Fitting a nanobody to a peptidylprolyl isomerase

The surface this nanobody covers on its target, an amniote peptidylprolyl isomerase, is an aromatic pocket rimmed by loops carrying charged and polar residues. All structures and binding changes here are computed by a model that judges predicted interfaces; none is measured.

Target sequence: LEEFRLPKKLEGPPKYTKSVLKKGDKTNFPKKGDVVHCWYTGTLQDGTVFDTNIQTSAKKKKNAKPLSFKVGVGKVIRGWDEALLTMSKGEKARLEIEPEWAYGKKGQPDAKIPPNAKLTFEVELVDID

Starting nanobody: QVQLVESGGGLVQAGGSLRLSCAASGFDFSIAIMAWYRQAPGKQRELVAAIVASGRANYADFVKGRFTISRGNAKNTVYLQMNSLSVEDTAVYYCATSHVLSRGPDDKYWGQGTQVTVSS

Modelled complex:
């Protein structure tokens, strides 16, 4: 009899950390394939903001929209896909994502994210469809 | 299906101006990063300018304040205003898109390009 062994160590430890900044409802968690709606700010290790959908003026806040995407299916960097599945509706968290689960050795030149960049995000999960 | 259609290229005298446009469809333009690249004969394709979803713009060093990238989200269009053109700006200009949060370069899409020729 051949026992089919699944490789237990193909998945190393998570390449991100999460720190809860604001508790969510702790009951509504997204599933793979759900559409999530998020506010975010992304920064490099030197503090440079490379992207955000948060507006600071009251006039611009009226026109801002959360980022919406299907989670867990590779539409975003892996660190986001993994972290958001652990966040409940209303939760705000700080994510520190290693380059392997962000943009890796190539970076993202259009956003001025260099090769091998560790990224910091503050993400708020406002809704799940 | 993602489609990017450039227009506005042509022949212009050195010192002149051109405005390039790129009409986009088949994706959520409002959350995309949009970019202009160029490729001169015998050279590698190089970034000219990019504009992220938030409206922040990045420019290559050779631009030196001469070009401005902008986006019209209501028209799903990205623009490149090119001023003070020199013969060194002669190239095919390509519109490109990717999401800031998307994985790697495999998610970048390209238009067919528009020729810009600057004569002395």
């Amino acid at each position: 009899l051949e026992e089919f062994r699944l490789p237990k160590k193909l998945e190393g430890p998570p390449k991100y950390t999460k720190s809860v900044l604001k508790k969510g409802d702790k009951t509504n968690f997204p599933k793979k394939g759900d559409v999530v709606h998020c506010w975010y700010t992304g920064t490099l290790q030197d503090g440079t903001v490379f992207d955000t959908n948060i507006q600071t003026s009251a006039k611009k806040k009226k026109n801002a929209k959360p980022l919406s995407f299907k989670v867990g299916v590779g539409k975003v960097i892996r660190g986001w896909d993994e972290a958001l599945l652990t966040m409940s509706k209303g939760e705000k968290a700080r994510l520190e994502i290693e380059p392997e689960w962000a943009y890796g050795k190539k970076g993202q030149p259009d956003a001025k994210i260099p090769p091998n960049a560790k990224l910091t995000f503050e993400v708020e999960l406002v809704d799940i469809d | 299906q993602v489609q990017l259609v450039e227009s506005g290229g042509g022949l212009v005298q050195a010192g002149g101006s051109l405005r390039l446009s790129c009409a986009a469809s088949g994706f959520d333009f409002s959350i995309a990063i949009m970019a202009w690249y160029r490729q001169a004969p015998g050279k590698q394709r190089e970034l000219v300018a990019a504009i992220v979803a938030s409206g922040r713009a990045n420019y290559a060093d050779f631009v030196k304040g001469r070009f401005t990238i902008s986006r019209g989200n209501a028209k799903n269009t990205v623009y490149l205003q090119m001023n003070s053109l020199s013969v060194e700006d002669t190239a095919v200009y390509y519109c490109a898109t990717s999401h800031v949060l998307s994985r790697g370069p495999d998610d970048k899409y390209w238009g067919q390009g528009t020729q810009v020729t600057v004569s002395s």

Residues are numbered sequentially along each chain, not by an antibody scheme. Each candidate is made from, and compared with, the baseline: the best design so far.

Q: Binder Ala50, in CDR2, rests against target Asp110. Is A50R good or bad for binding?

A: Very bad, by prediction. The nanobody can no longer be placed reliably on the target, perhaps because arginine has no room here, despite a charge that complements aspartate.

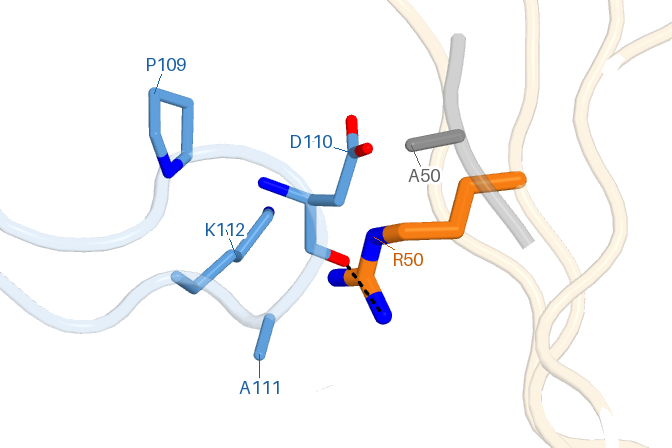
A50R near target Asp110 and Lys112, with the old side chain gray, the new one orange and target residues blue. In every panel, a dashed line is a polar contact in that particular model; the discussion ignores those that don't recur across predictions.

Q: Binder Ser54 in CDR2 hydrogen-bonds to target Asp51, while Gly104 in CDR3 has no lasting contact. Tighter or looser binding after S54H/G104D?

A: Tighter, the model predicts, and this becomes the baseline. His54 lies along target Val49 through Thr52, while binder Asp104 and Asp106 form salt bridges with target Lys106. Charge pairing may help, but this candidate cannot separate the edits.

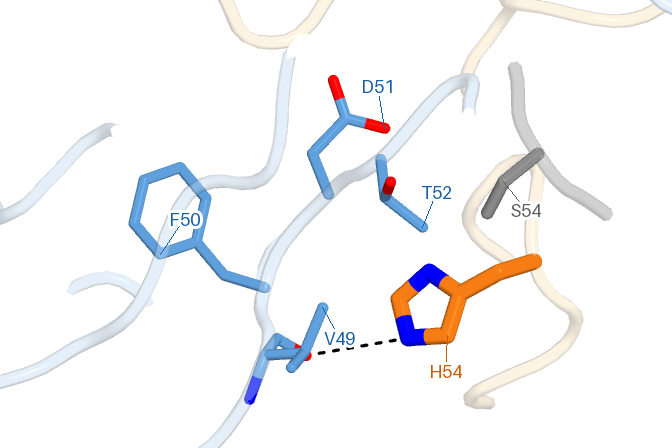
S54H beside target Val49, Phe50, Asp51 and Thr52.

Q: Binder Ile31 in CDR1 only grazes target Asn53 and Leu67. Can I order I31N without worrying about losing binding?

A: Yes, predicted binding improves greatly, and the edit is kept. Asn31 hydrogen-bonds to target Asn53 and the Lys65 backbone while touching Leu67. Its amide probably satisfies polar groups that isoleucine cannot.

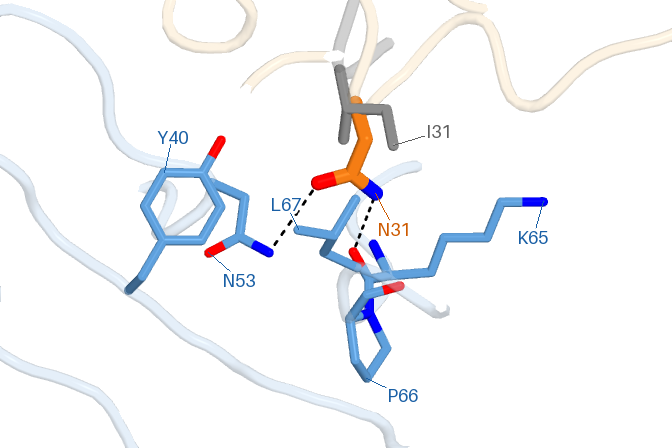
I31N near target Asn53, Lys65 and Leu67.

Q: Binder Val52 in CDR2 touches target Asp51 and Ala111. Val100 in CDR3 touches target Tyr40 and Asp51, and its backbone bonds to Tyr103. Could V52I/V100M weaken the interaction?

A: Yes, the model expects so. Ile52 keeps the same partners and Met100 trades target Tyr40 for Phe50 and Ala111, but binder Ala53 and Arg103 lose backbone hydrogen bonds. Added bulk at either position may displace the loops.

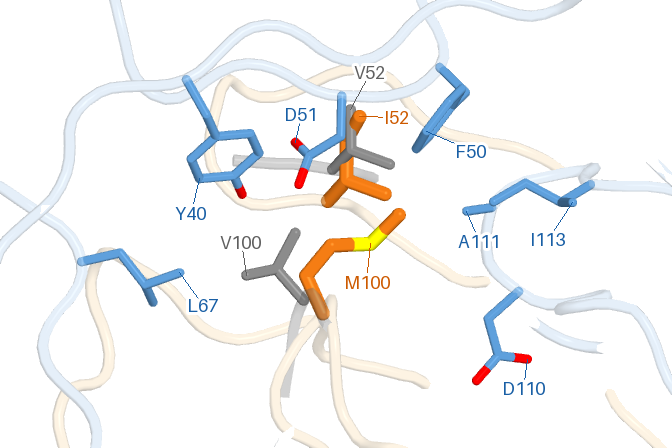
V52I/V100M among target Tyr40, Phe50, Asp51 and Ala111.

Q: Binder His54 now leans only on target Thr52. Is the reversion H54S good or bad for binding?

A: Good, by prediction, and it carries forward. Ser54 still touches Thr52 and bonds through its backbone to target Asp51, while binder Arg56 gains contact with target Phe50. A small residue may let CDR2 settle, which suggests that G104D supplied the earlier gain.

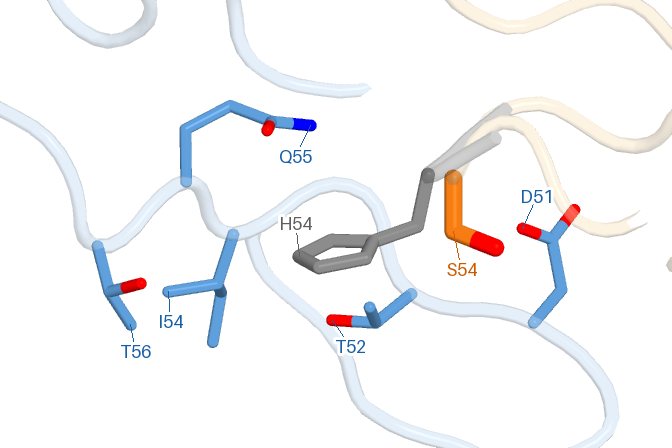
H54S beside target Asp51 and Thr52.

Q: Binder Val52 sits against target Asp51 and Ala111. Tighter or looser binding after V52L?

A: Looser, in the model. Leu52 meets the same residues, but binder Arg56 loses its hold on target Phe50 and Ala111. The longer side chain probably disturbs the fit of its own loop.

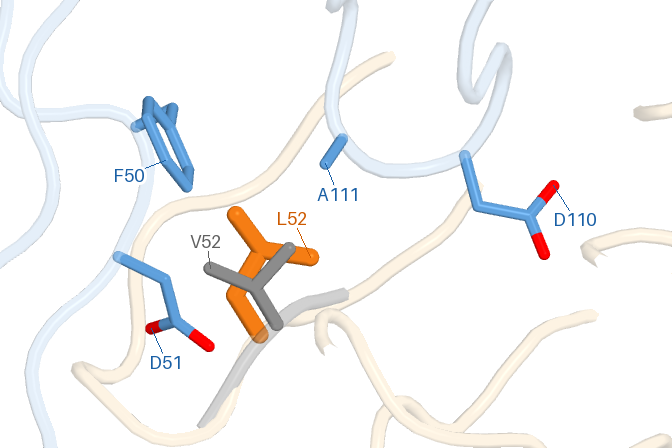
V52L near target Phe50, Asp51 and Ala111.

Q: Binder Asn31 bonds to target Asn53 and the Lys65 and Pro66 backbones. In CDR3, Val100 touches target Tyr40, Phe50 and Asp51, and Leu101 meets target Val76, Ile77, Trp80 and Phe121. Can I order N31H/V100P/L101F without risking binding?

A: Yes, binding is predicted to improve, and this is the new baseline. His31 retains bonds to target Asn53 and Lys65 and spreads onto Tyr40, while Pro100 rests on target Leu67. Phe101 nestles among target Tyr40, Phe50, Leu67, Trp80 and Phe121. Broader packing may explain the gain, though no single edit can claim it.

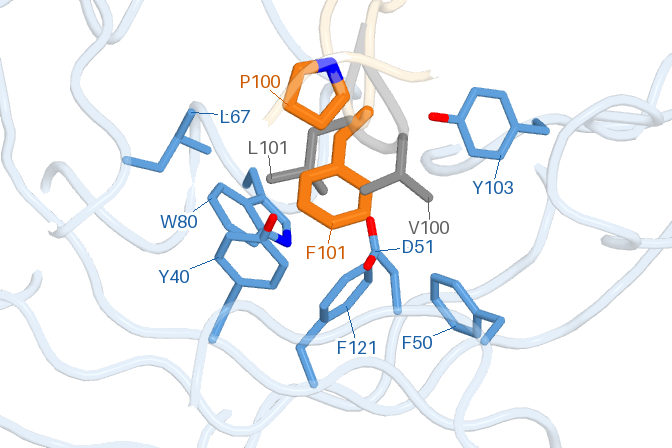
V100P/L101F among target Tyr40, Phe50, Leu67, Trp80 and Phe121.

Q: Binder Phe101 occupies that aromatic pocket. Could F101L weaken the interaction?

A: Unlikely; computed binding stays similar, and the baseline keeps phenylalanine. Leu101 touches target Val76, Trp80 and Phe121 and preserves the backbone bond to Ile77. Either hydrophobic residue seems adequate, pointing to N31H, V100P or both for the preceding gain.

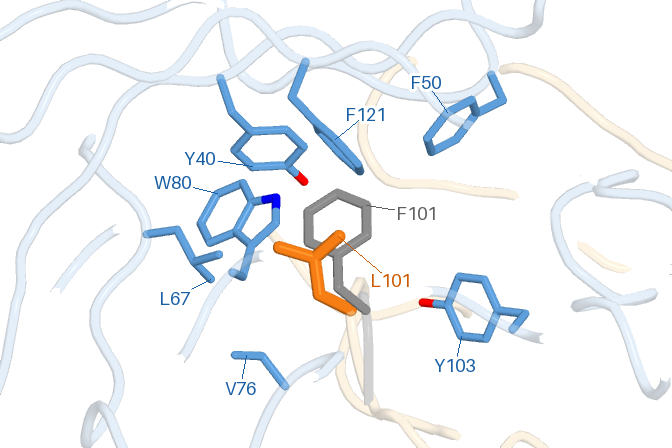
F101L among target Tyr40, Val76, Trp80 and Phe121.

Q: Near Phe101 in the pocket, binder Arg103 lies along target Gly74 through Arg78 and forms a salt bridge with Asp81. Is F101W/R103W good or bad for binding?

A: Bad, the model predicts. Trp101 packs widely and hydrogen-bonds to target Tyr40, but Trp103 holds only target Gly74. Losing arginine's network is a plausible cost, although crowding in the pocket could contribute.

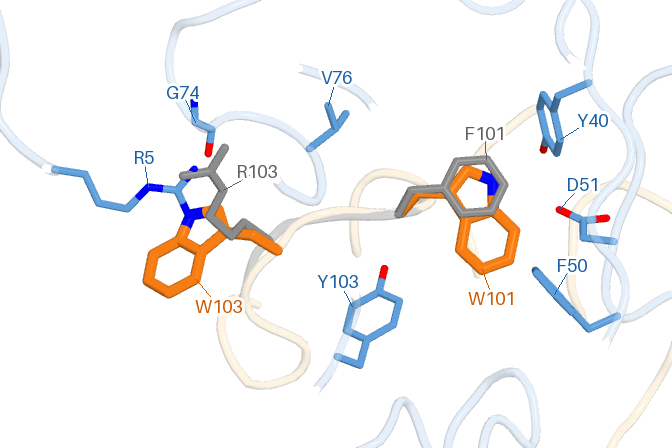
F101W/R103W near target Tyr40, Phe50, Gly74 and Val76.

Q: Binder Ile33 in CDR1 brushes target Gln108, Asp110 and Ala111. Tighter or looser binding after I33T?

A: Neither, really, by prediction, so the baseline stands. Thr33 just skims target Asp110, and such light contact probably contributes little with either residue.

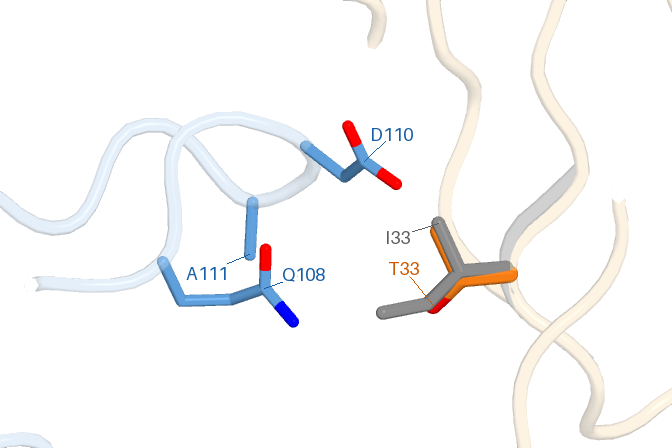
I33T near target Gln108, Asp110 and Ala111.

Q: Binder Ala50 still rests on target Asp110. Can I order A50K without worrying about losing binding?

A: No, predicted binding drops sharply. As with arginine, the model finds no trustworthy bound arrangement, suggesting that a long, charged side chain does not fit.

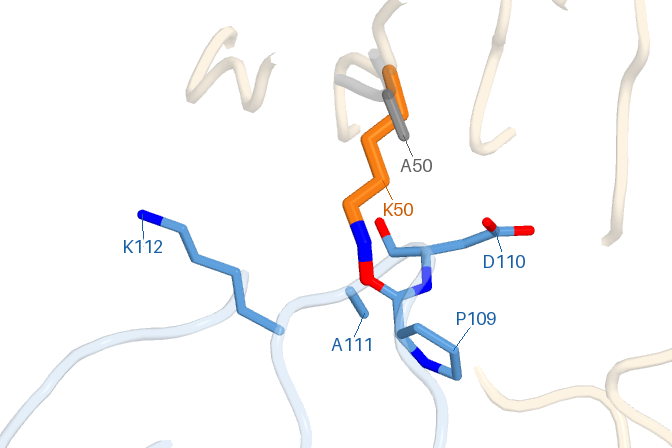
A50K beside target Pro109 through Lys112.

Q: Could A50H, which swaps that binder methyl group beside target Asp110 for a ring, weaken the interaction?

A: Yes, and the predicted loss is large. His50 hydrogen-bonds to the target backbone at Pro109 and Asp110, yet binder Arg56 loses target Ala111 and Lys112. Since histidine is mostly neutral, size looks like the common problem at position 50.

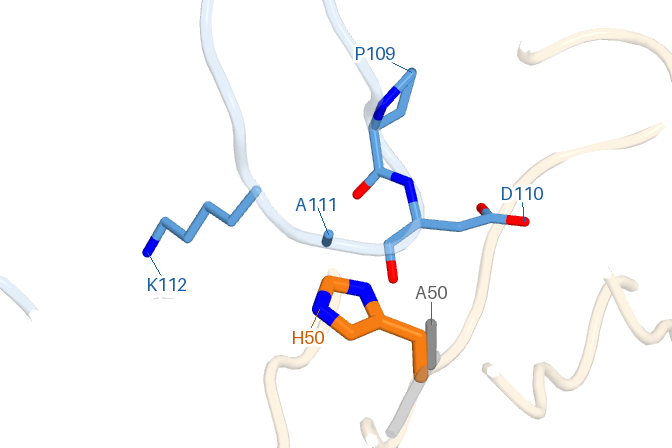
A50H beside target Pro109, Asp110, Ala111 and Lys112.

Q: Binder Arg56 in CDR2 touches target Phe50, bonds to the Ala111 backbone and lies against the similarly charged Lys112. Is R56K good or bad for binding?

A: Neither good nor bad in the model, and arginine stays. Lys56 only grazes target Thr48, Val49 and Phe50. Relief from charge repulsion may offset the lost contacts.

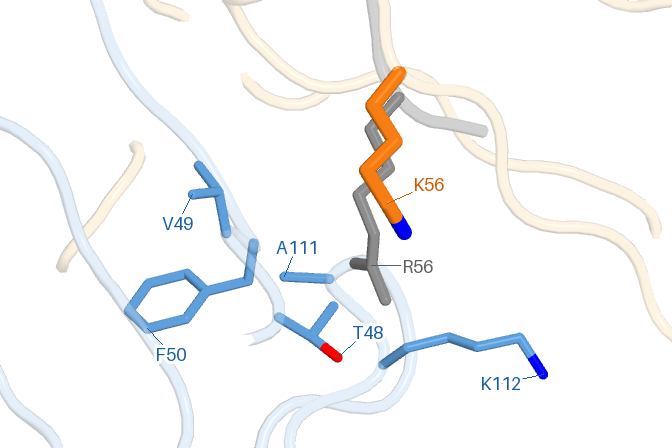
R56K near target Phe50, Ala111 and Lys112.

Q: Binder His31 bonds to target Asn53 and Lys65, and binder Ser54 contacts target Asp51 and Thr52. Tighter or looser binding after H31Y/S54Y?

A: Much looser, by prediction. Tyr31 keeps target Leu67 but bonds to the Ser68 backbone instead, while Tyr54 reaches target Asn53 and Lys65. Binder Ala53 loses its bond to target Asp51. The large rings may compete for one stretch of rim, but their effects cannot be separated.

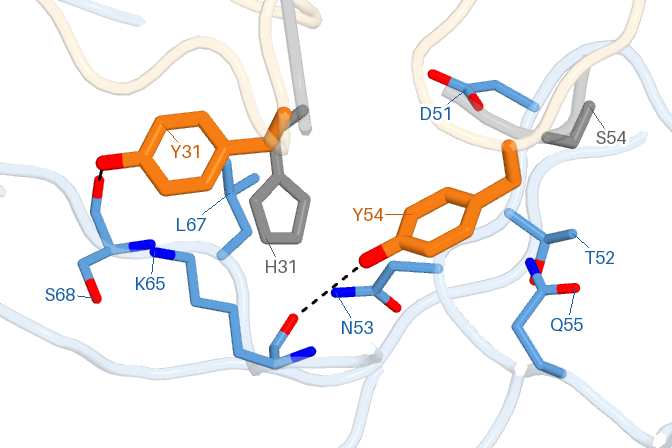
H31Y/S54Y near target Asn53, Lys65, Leu67 and Ser68.

Q: Binder Val52 touches target Ala111 and the acidic Asp51. Can I order V52K without risking binding?

A: No, binding is expected to drop. Lys52 bonds to the target Phe50 backbone but forms no salt bridge with Asp51, and binder Arg56 loses contacts. As with leucine, extra length seems to unsettle CDR2.

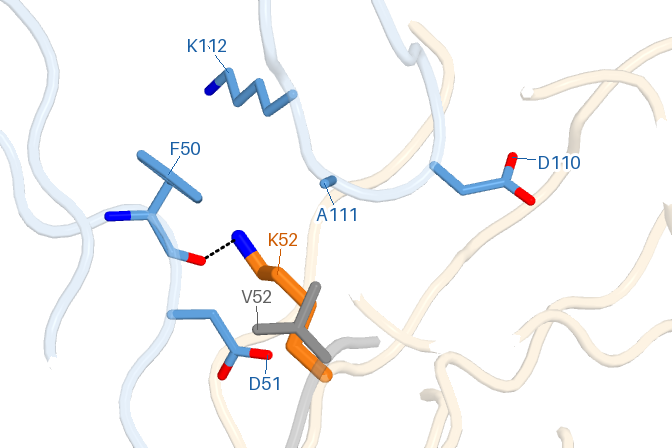
V52K near target Phe50, Asp51 and Ala111.

Q: Binder Pro105 in CDR3 lies against target Tyr103, Lys106 and Gln108. Could P105L weaken the interaction?

A: Unlikely; modelled binding holds steady, and the baseline is unchanged. Leu105 keeps those partners. The salt bridges to target Lys106 disappear, perhaps balanced by new contacts from binder His99 and Ser102.

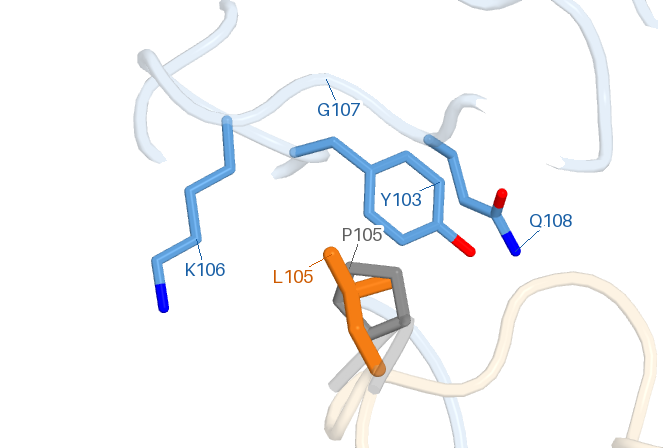
P105L beside target Tyr103, Lys106 and Gln108.

Q: Binder Val52 meets target Asp51 and Ala111, binder Arg56 meets target Phe50, Ala111 and Lys112, and His99 in CDR3 touches target Lys75. Is V52K/R56M/H99Q good or bad for binding?

A: Bad, according to the model. Lys52 bonds to the target backbone at Phe50 and Ala111, Met56 rests on target Val49 and Phe50, and Gln99 finds no stable partner. V52K is unfavorable alone and may account for the loss, though the other edits could share in it.

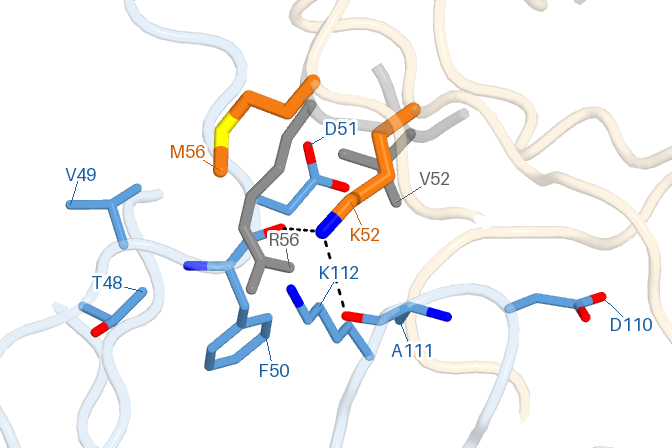
V52K/R56M near target Val49, Phe50, Asp51 and Ala111.

The best design in this ranked series is the baseline set by N31H/V100P/L101F. It differs from the start by I31H/V100P/L101F/G104D and is predicted to bind far better, with a confidently modelled interface.

Final sequence: QVQLVESGGGLVQAGGSLRLSCAASGFDFSHAIMAWYRQAPGKQRELVAAIVASGRANYADFVKGRFTISRGNAKNTVYLQMNSLSVEDTAVYYCATSHPFSRDPDDKYWGQGTQVTVSS

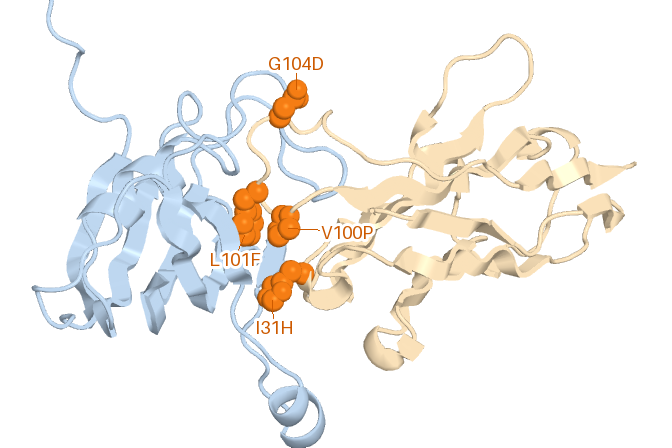
The whole final complex, with the target pale blue, the binder pale orange and the side chains that differ from the start as orange spheres.

For this target, the predictions favor phenylalanine or leucine at binder position 101, seated in the aromatic pocket with its backbone bonded to target Ile77. At binder position 31 they favor asparagine or histidine, able to hydrogen-bond to target Asn53 and the Lys65 backbone. The best design also sets binder Pro100 on target Leu67, binder Arg103 against target Asp81, and binder Asp104 and Asp106 against target Lys106, though none of these is tested alone.

In CDR2, the predictions favor compact residues: alanine at 50, valine at 52 and serine at 54. Binder positions 33, 56 and 105 tolerate the single edits tried. The main thing to avoid is added bulk at 52 and especially 50, where neither a complementary charge nor new hydrogen bonds preserve predicted binding.